Interviewer: The target is a DNA-binding MarR family transcriptional regulator from Bacillota, possibly just one domain of it, and the binder is a 66-residue minibinder.

The target sequence is: MDKNELNEEEMRIWHLWKGSFQSIFGRVVKEMSEHTGLSEGDYAVLDRLVLFGNGSLRQQELADSMDWDKSRLSHHLTRMEKRGLVTRKPLDTDRGVQVIITSAGKSALDEAHPIAAKAIRKYFLDQLTDQDMESITKLAERTKTGNSASSETPPP

The starting binder is: MTERDRRILLFAKALEELRKAGDPKDPILMDLISALYYAARDTDNPEVRKAAEEEHERYVEALYSQ

Computed backbone of the complex, before any changes:
């Protein structure tokens, strides 16, 4: 395997897969939103605070993790604060801002968890074959090795 | 083990490779790790739940080691 680029069939599969993932994730968010009232942004903030921040994250870290600019996140957090889902606390030492999930925010996320889990299993995991899972792994490896072609080895 | 459990284990393994190969700050990777964690949360198989929890823990460690 001396070729580092996707062939015509692989490129077609990649585009279908990428579009399919975005569609699947959209269905998960829609079911979650319909049952809980949380937007995609609400869920993304609350989920990151709990799973990756132990209840809190610096606002800049949160923005970076979501690939949102600072202004977009700040406005979204203001709306979430008005709804009681998070609070923000200025940090004395470096003028940063810490975003903290409230008990109401945690309760809202806890209500969303089983809905999201069921949707993820139904629309995403249950739809994957063993071949699909292998393809995801190979694609990640190819993306990295394609950027470092001189060090590429054939896949096993 | 159930077919769903087997898929969760395969997903966990695939995410381990993606984590090693990619940027831990990638929002897509974060969303996938979260999906794995919640999909495995209430499985009857403790090995499957442990695999998902361990991948989440390794991801958090990689994220904060920067």
């Amino acid at each position: 395997m001396d070729k580092n680029e996707l062939n015509e069939e692989e490129m077609r599969i990649w585009h279908l897969w990428k579009g399919s993932f975005q569609s699947i994730f959209g269905r998960v968010v829609k079911e979650m939103s319909e049952h809980t009232g949380l937007s995609e942004g609400d869920y993304a903030v609350l989920d990151r605070l709990v799973l990756f921040g132990n209840g809190s994250l610096r606002q800049q870290e949160l923005a970076d993790s979501m690939d949102w600019d600072k202004s977009r996140l700040s406005h979204h957090l203001t709306r979430m604060e008005k709804r009681g889902l998070v609070t923000r606390k200025p940090l004395d030492t470096d003028r940063g801002v810490q975003v903290i999930i409230t008990s109401a925010g945690k309760s809202a996320l806890d209500e969303a968890h089983p809905i999201a889990a069921k949707a993820i299993r139904k629309y995403f995991l249950d739809q994957l074959t063993d071949q699909d899972m292998e393809s995801i792994t190979k694609l990640a490896e190819r993306t990295k090795t394609g950027n470092s072609a001189s060090s590429e080895t054939p896949p096993p | 083990m159930t077919e769903r459990d087997r898929r969760i284990l395969l997903f966990a393994k695939a995410l381990e490779e993606l984590r090693k190969a990619g940027d831990p700050k990638d929002p897509i990777l974060m969303d996938l790790i979260s999906a794995l964690y919640y999909a495995a949360r209430d499985t009857d198989n403790p090995e499957v739940r442990k695999a998902a929890e361990e991948e989440h823990e390794r991801y958090v460690e990689a994220l904060y080691s920067q």

Where does the binder sit?

Designer: On a mostly helical site that mixes hydrophobic target residues, including Phe21, Phe25, Leu51, Phe52 and Phe124, with charged ones such as Asp47, Arg48 and Asp126. The binder's first helix lies near target Phe124 and Met133, its second runs past Phe25 and Asp47, and its third meets Leu51 and Phe52. All the structures and outcomes here are computed, and none is measured. Each mutant is compared with the parent sequence, meaning the best design up to that point.

Interviewer: What does I33M do in the binder's second helix?

Designer: It outperforms the starting design in silico by a wide margin and becomes the parent sequence. Like isoleucine, methionine rests against target Phe52, but its longer, unbranched chain may fit the ring better. Elsewhere, binder Leu63 reaches Phe52, binder Ile8 meets target Leu125, and binder Arg7 gains a hydrogen bond to the backbone of target Asp126. Binder Arg41 loses its hydrogen bond to target His113.

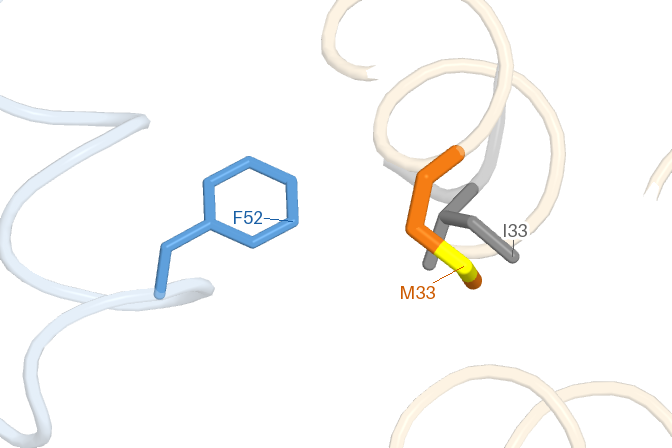
I33M beside target Phe52, with the old side chain in gray, the new one in orange and the target in blue. The close-ups each come from a single predicted structure, whose polar contacts are dashed; the text follows the consensus of the predictions, so the two can differ.

Interviewer: And M33F, at the same position?

Designer: That is computed to be strongly unfavorable. Met33 lies against target Phe52, whereas the mutant cannot be placed reliably on the target. A rigid ring may be too bulky here.

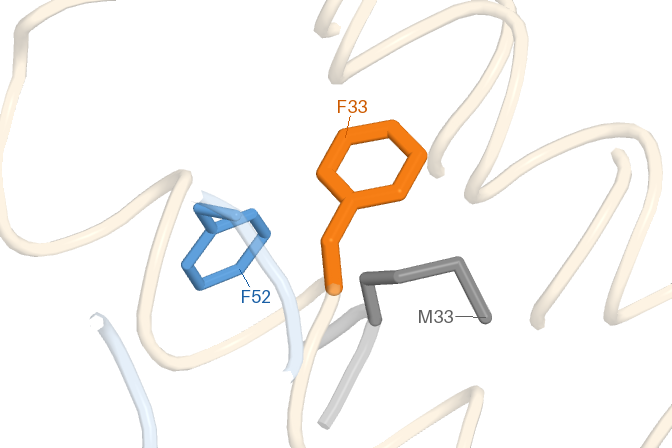
M33F shown with target Phe52.

Interviewer: How about R41K, at the end of that helix?

Designer: It comes out level, so Arg41 stays. The arginine has no consistent partner in the parent sequence, while lysine leans on target His113. The bond from binder Arg7 to target Asp126 is lost.

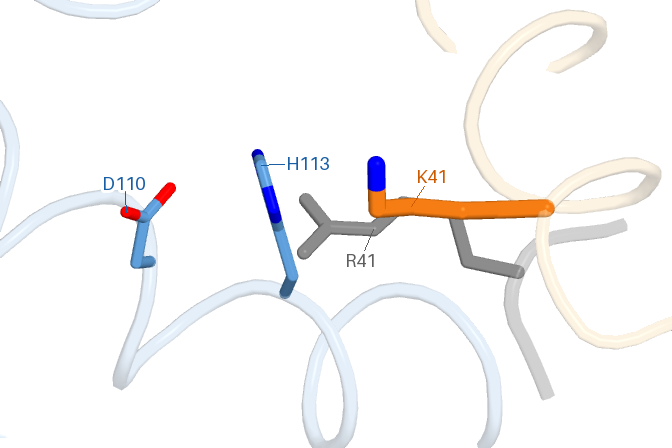
R41K near target Asp110 and His113.

Interviewer: What happens with S34L, in the middle of the helix?

Designer: The mutant underperforms in silico. Binder Ser34 donates a hydrogen bond to target Asp47, and leucine trades it for packing against Asp47, Leu51 and Phe52. Binder Tyr38 adds contact with target Ala116 and Ile120, while binder Arg7 lets go of target Asp126. Leucine may be too large to settle comfortably here, despite the added packing.

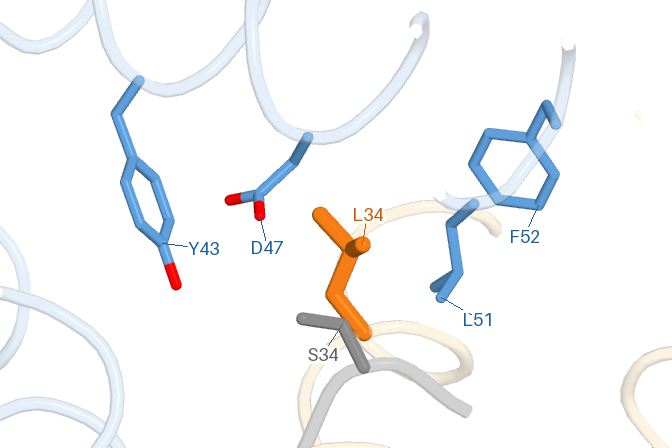
S34L among target Tyr43, Asp47, Leu51 and Phe52.

Interviewer: And S34R?

Designer: It underperforms badly in silico, with no dependable model of the complex. Arginine could in principle replace the serine's hydrogen bond with a salt bridge to target Asp47, but it is long, and target Arg48 is close by. Crowding or repulsion could be responsible.

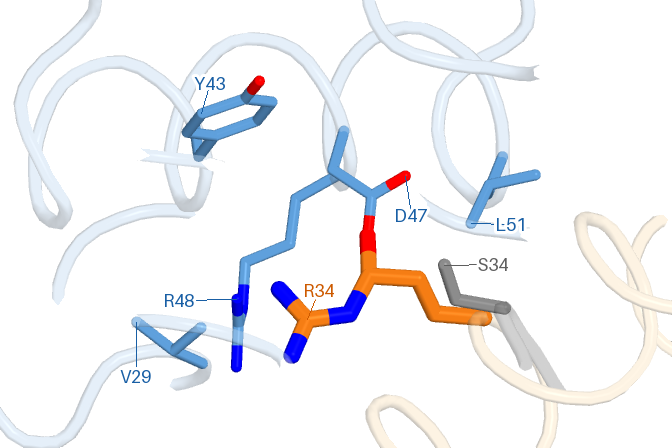
S34R with target Val29, Tyr43, Asp47, Arg48 and Leu51.

Interviewer: What about H56I, in the third helix?

Designer: The mutation is computed to be highly unfavorable. Binder His56 both touches target Leu51 and hydrogen-bonds to its backbone. Isoleucine's side chain cannot make that bond, which may be why the binder's placement becomes uncertain.

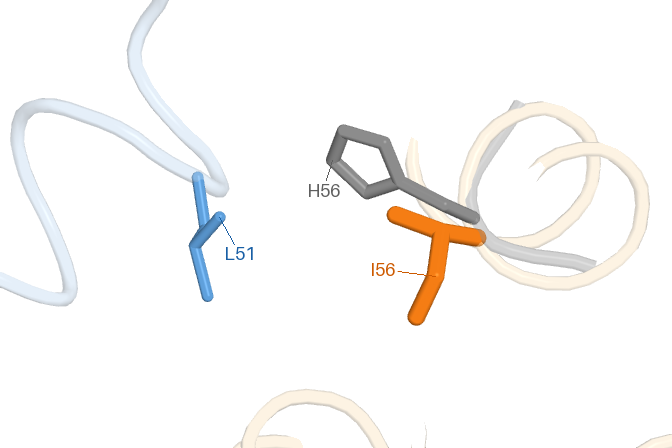
H56I next to target Leu51.

Interviewer: How does D42G fare, in the loop after the second helix?

Designer: About the same as the parent sequence, which stands. Glycine gives up a salt bridge to target Arg121 and only grazes that residue and Ala117. Other shifts may compensate: binder Arg41 regains its bond to target His113, and binder Arg7 exchanges its bond to target Asp126 for a salt bridge to Asp130.

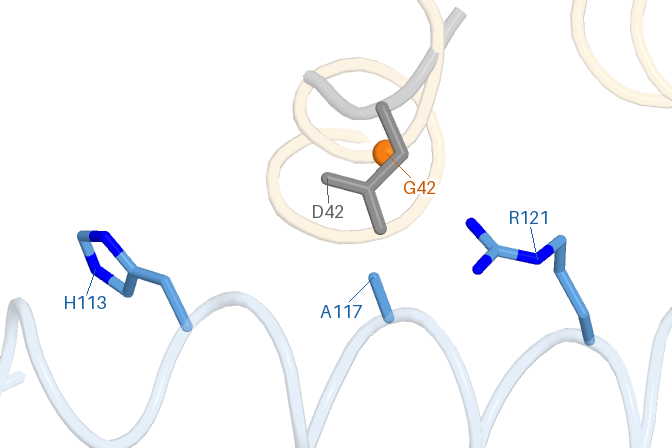
D42G near target His113, Ala117 and Arg121.

Interviewer: And Y64L, near the binder's C-terminus?

Designer: It is computed to be neutral and is not kept. Tyrosine's hydrogen bond to the backbone of target Phe52 disappears, and leucine finds no lasting contact. Binder Arg41 again bonds to target His113. The tyrosine's bond seems dispensable in this setting.

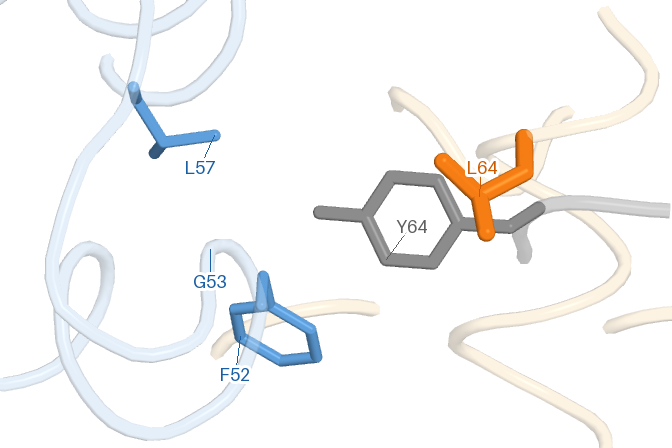
Y64L with target Phe52, Gly53 and Leu57.

Interviewer: Back in the second helix, what does L32A do?

Designer: It outperforms the parent sequence in silico and is carried forward with I33M. Alanine still touches target Phe21, as leucine does, and binder Arg7 loses its bond to target Asp126. These contacts do not explain the gain, though a smaller side chain might let the helix sit more easily against the aromatic surface.

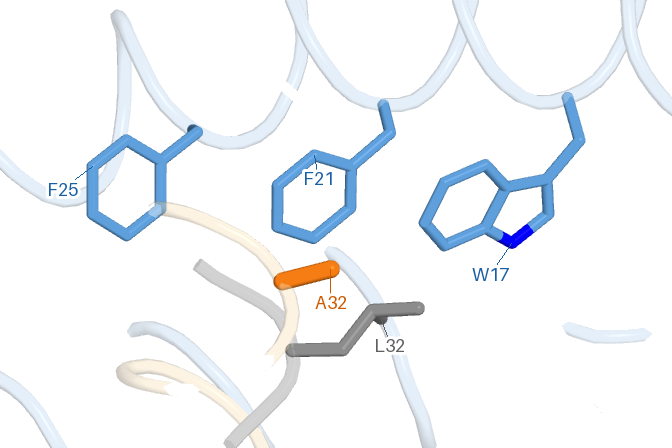
L32A facing target Trp17, Phe21 and Phe25.

Interviewer: What about D26N, in the loop before that helix?

Designer: This mutant underperforms by a large margin in silico. Binder Asp26 forms a salt bridge with target Lys18, while asparagine holds no stable contact. Since the two side chains are nearly the same size, the missing negative charge is the likely cause.

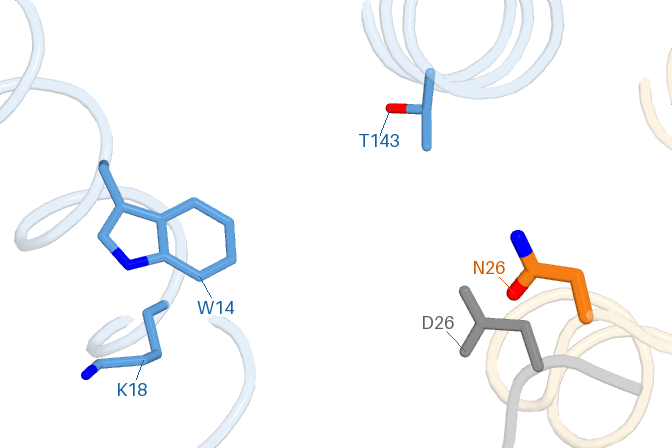
D26N with target Trp14, Lys18 and Thr143.

Interviewer: How does A32R compare?

Designer: It is computed to be very unfavorable, and no trustworthy arrangement of the two proteins emerges. Alanine presents just a methyl group to target Phe21. A long, charged side chain probably finds neither room nor a partner there, consistent with alanine also doing better than leucine.

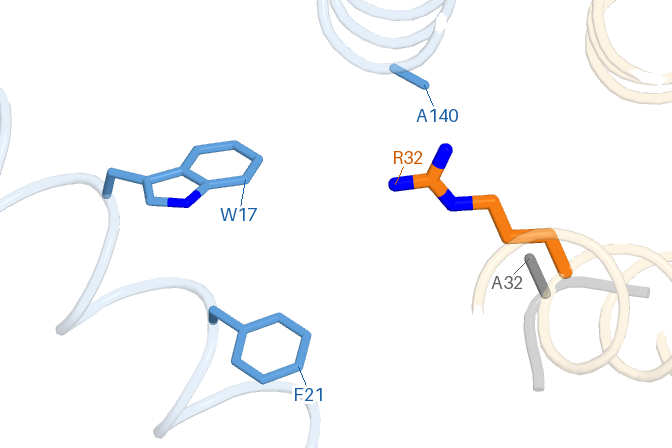
A32R near target Trp17, Phe21 and Ala140.

Interviewer: And P27Q, at the start of the second helix?

Designer: The prediction is essentially unchanged, so proline remains. It sits against target Ser65, whereas glutamine only brushes Arg48, Ser65, Met66 and Asp67. The proline's contact appears to contribute little.

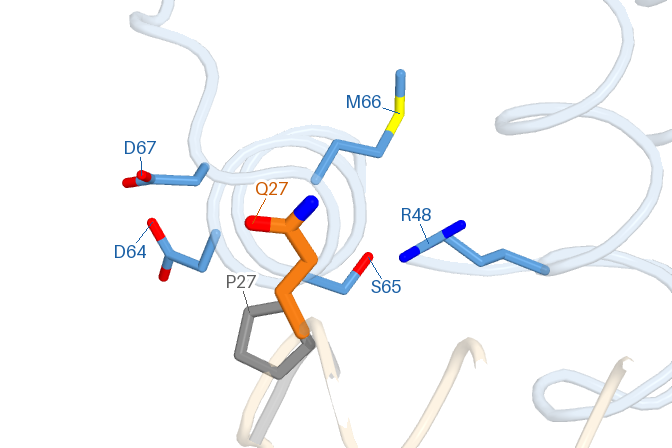
P27Q beside target Arg48 and the stretch from Asp64 to Asp67.

Interviewer: What does M30S do, one turn along?

Designer: It underperforms severely in silico. Binder Met30 spans target Phe52 and Ser65, and with serine the binder has no well-defined position. A short, polar side chain presumably cannot cover the same surface.

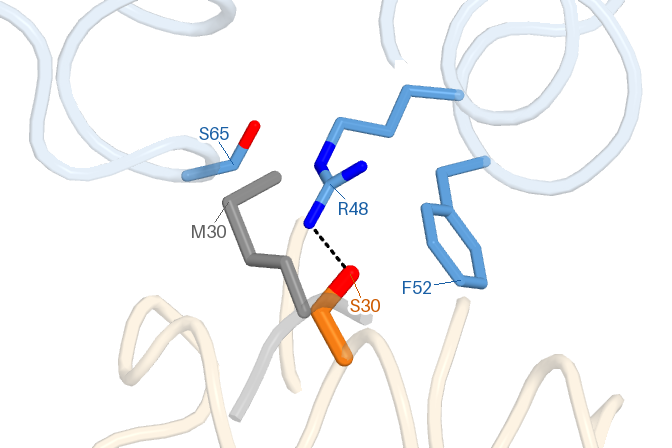
M30S with target Arg48, Phe52 and Ser65.

Interviewer: How about A39L, toward the helix's far end?

Designer: It ties with the parent sequence and is left out. Alanine hardly reaches target Ile120, Arg121 and Leu125, while leucine nestles against Ile120 and Leu125. Binder Arg4 also meets target Leu125, and binder Leu10 and Ala14 meet target Ala140. Why the extra packing brings no benefit is unclear.

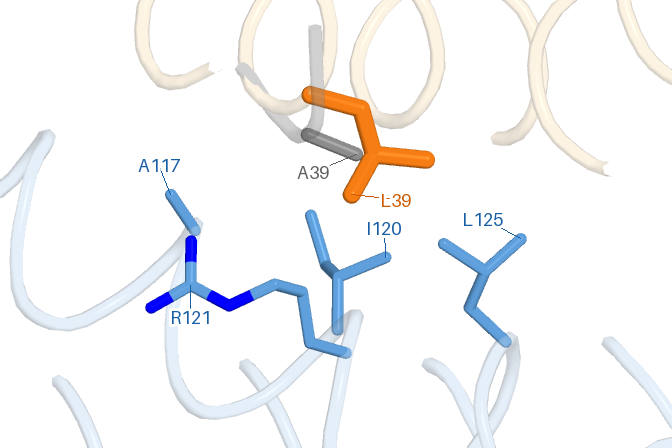
A39L among target Ala117, Ile120, Arg121 and Leu125.

Interviewer: What happens with S34V?

Designer: It is computed to be favorable and joins the parent sequence. Serine's hydrogen bond to target Asp47 gives way to packing against Phe25, Asp47, Leu51 and Phe52. Binder Tyr38 gains contact with target Ile120 but loses its hydrogen bond to His113, and binder Asp42 meets target Ala117. Given the results for leucine and arginine, compactness may be what counts: valine seems to fill this space without crowding it.

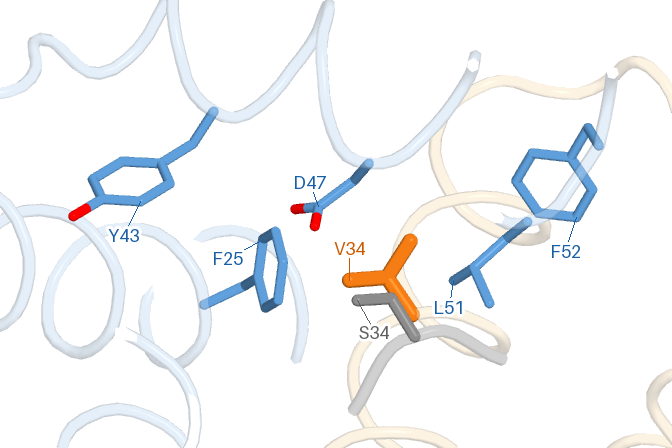
S34V among target Phe25, Tyr43, Asp47, Leu51 and Phe52.

Interviewer: And P27A?

Designer: It makes no appreciable difference in silico, and Pro27 is retained. In place of proline's contact with target Ser65, alanine touches Met66 and uses its own backbone to hydrogen-bond to target Arg48. Binder Arg7 and Leu10 lose their packing against target Met133 and Thr137, respectively, which may offset any gain.

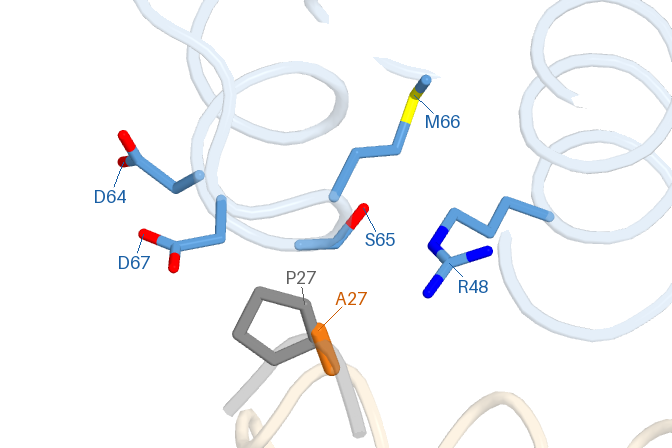
P27A with target Arg48, Asp64, Ser65, Met66 and Asp67.

Interviewer: What does L18I do in the first helix?

Designer: It performs on a par with the parent sequence, so leucine stays. Binder Leu18 reaches target Trp14, Trp17 and Leu139, while isoleucine keeps only Trp14. The reduced contact carries no clear predicted cost.

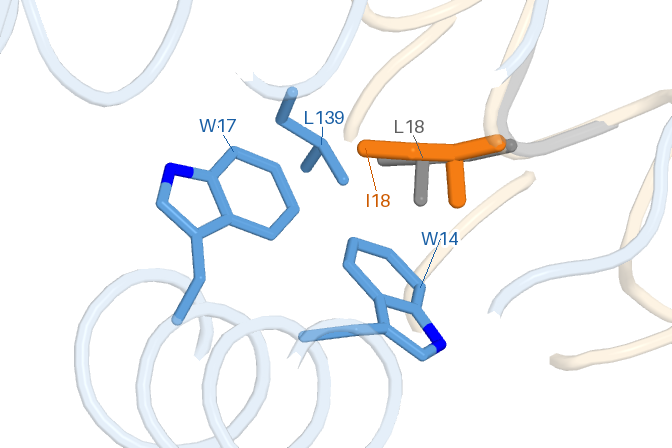
L18I near target Trp14, Trp17 and Leu139.

Interviewer: Which design is best overall?

Designer: The one combining L32A, I33M and S34V. It far outperforms the starting design in silico, and its interface is predicted with confidence, though whether it really binds is unknown.

Its sequence is: MTERDRRILLFAKALEELRKAGDPKDPILMDAMVALYYAARDTDNPEVRKAAEEEHERYVEALYSQ

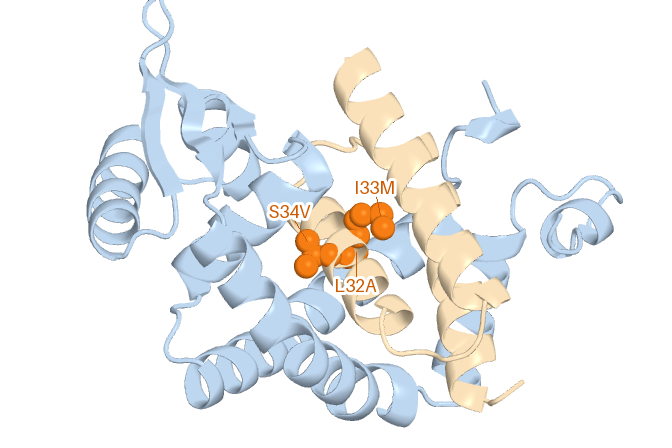
The whole final complex, with the target in pale blue, the binder in pale orange and the side chains from L32A, I33M and S34V as orange spheres.

Interviewer: So what does this target want from a binder?

Designer: The predictions favor a second helix with hydrophobic side chains sized to the target's aromatic surface. That means methionines at binder positions 30 and 33 against target Phe52, a small alanine at 32 against target Trp17 and Phe21, and a compact valine at 34 between target Phe25, Leu51 and Phe52. They also favor a negative charge at binder position 26 for target Lys18, and a hydrogen-bonding histidine at 56 for the backbone of target Leu51. Binder Asp31 and Tyr38 pair with target Arg48 and Asp47 in the model, though no mutant tests their importance.

The changes to avoid, by these predictions, are arginine at binder position 32 or 34, phenylalanine at 33, serine at 30, asparagine at 26, isoleucine at 56 and, less severely, leucine at 34. Binder positions 18, 27, 39, 41, 42 and 64 tolerate the substitutions tried without benefiting. Added contacts alone do not assure a better prediction, and fit at the center of the second helix appears to matter more.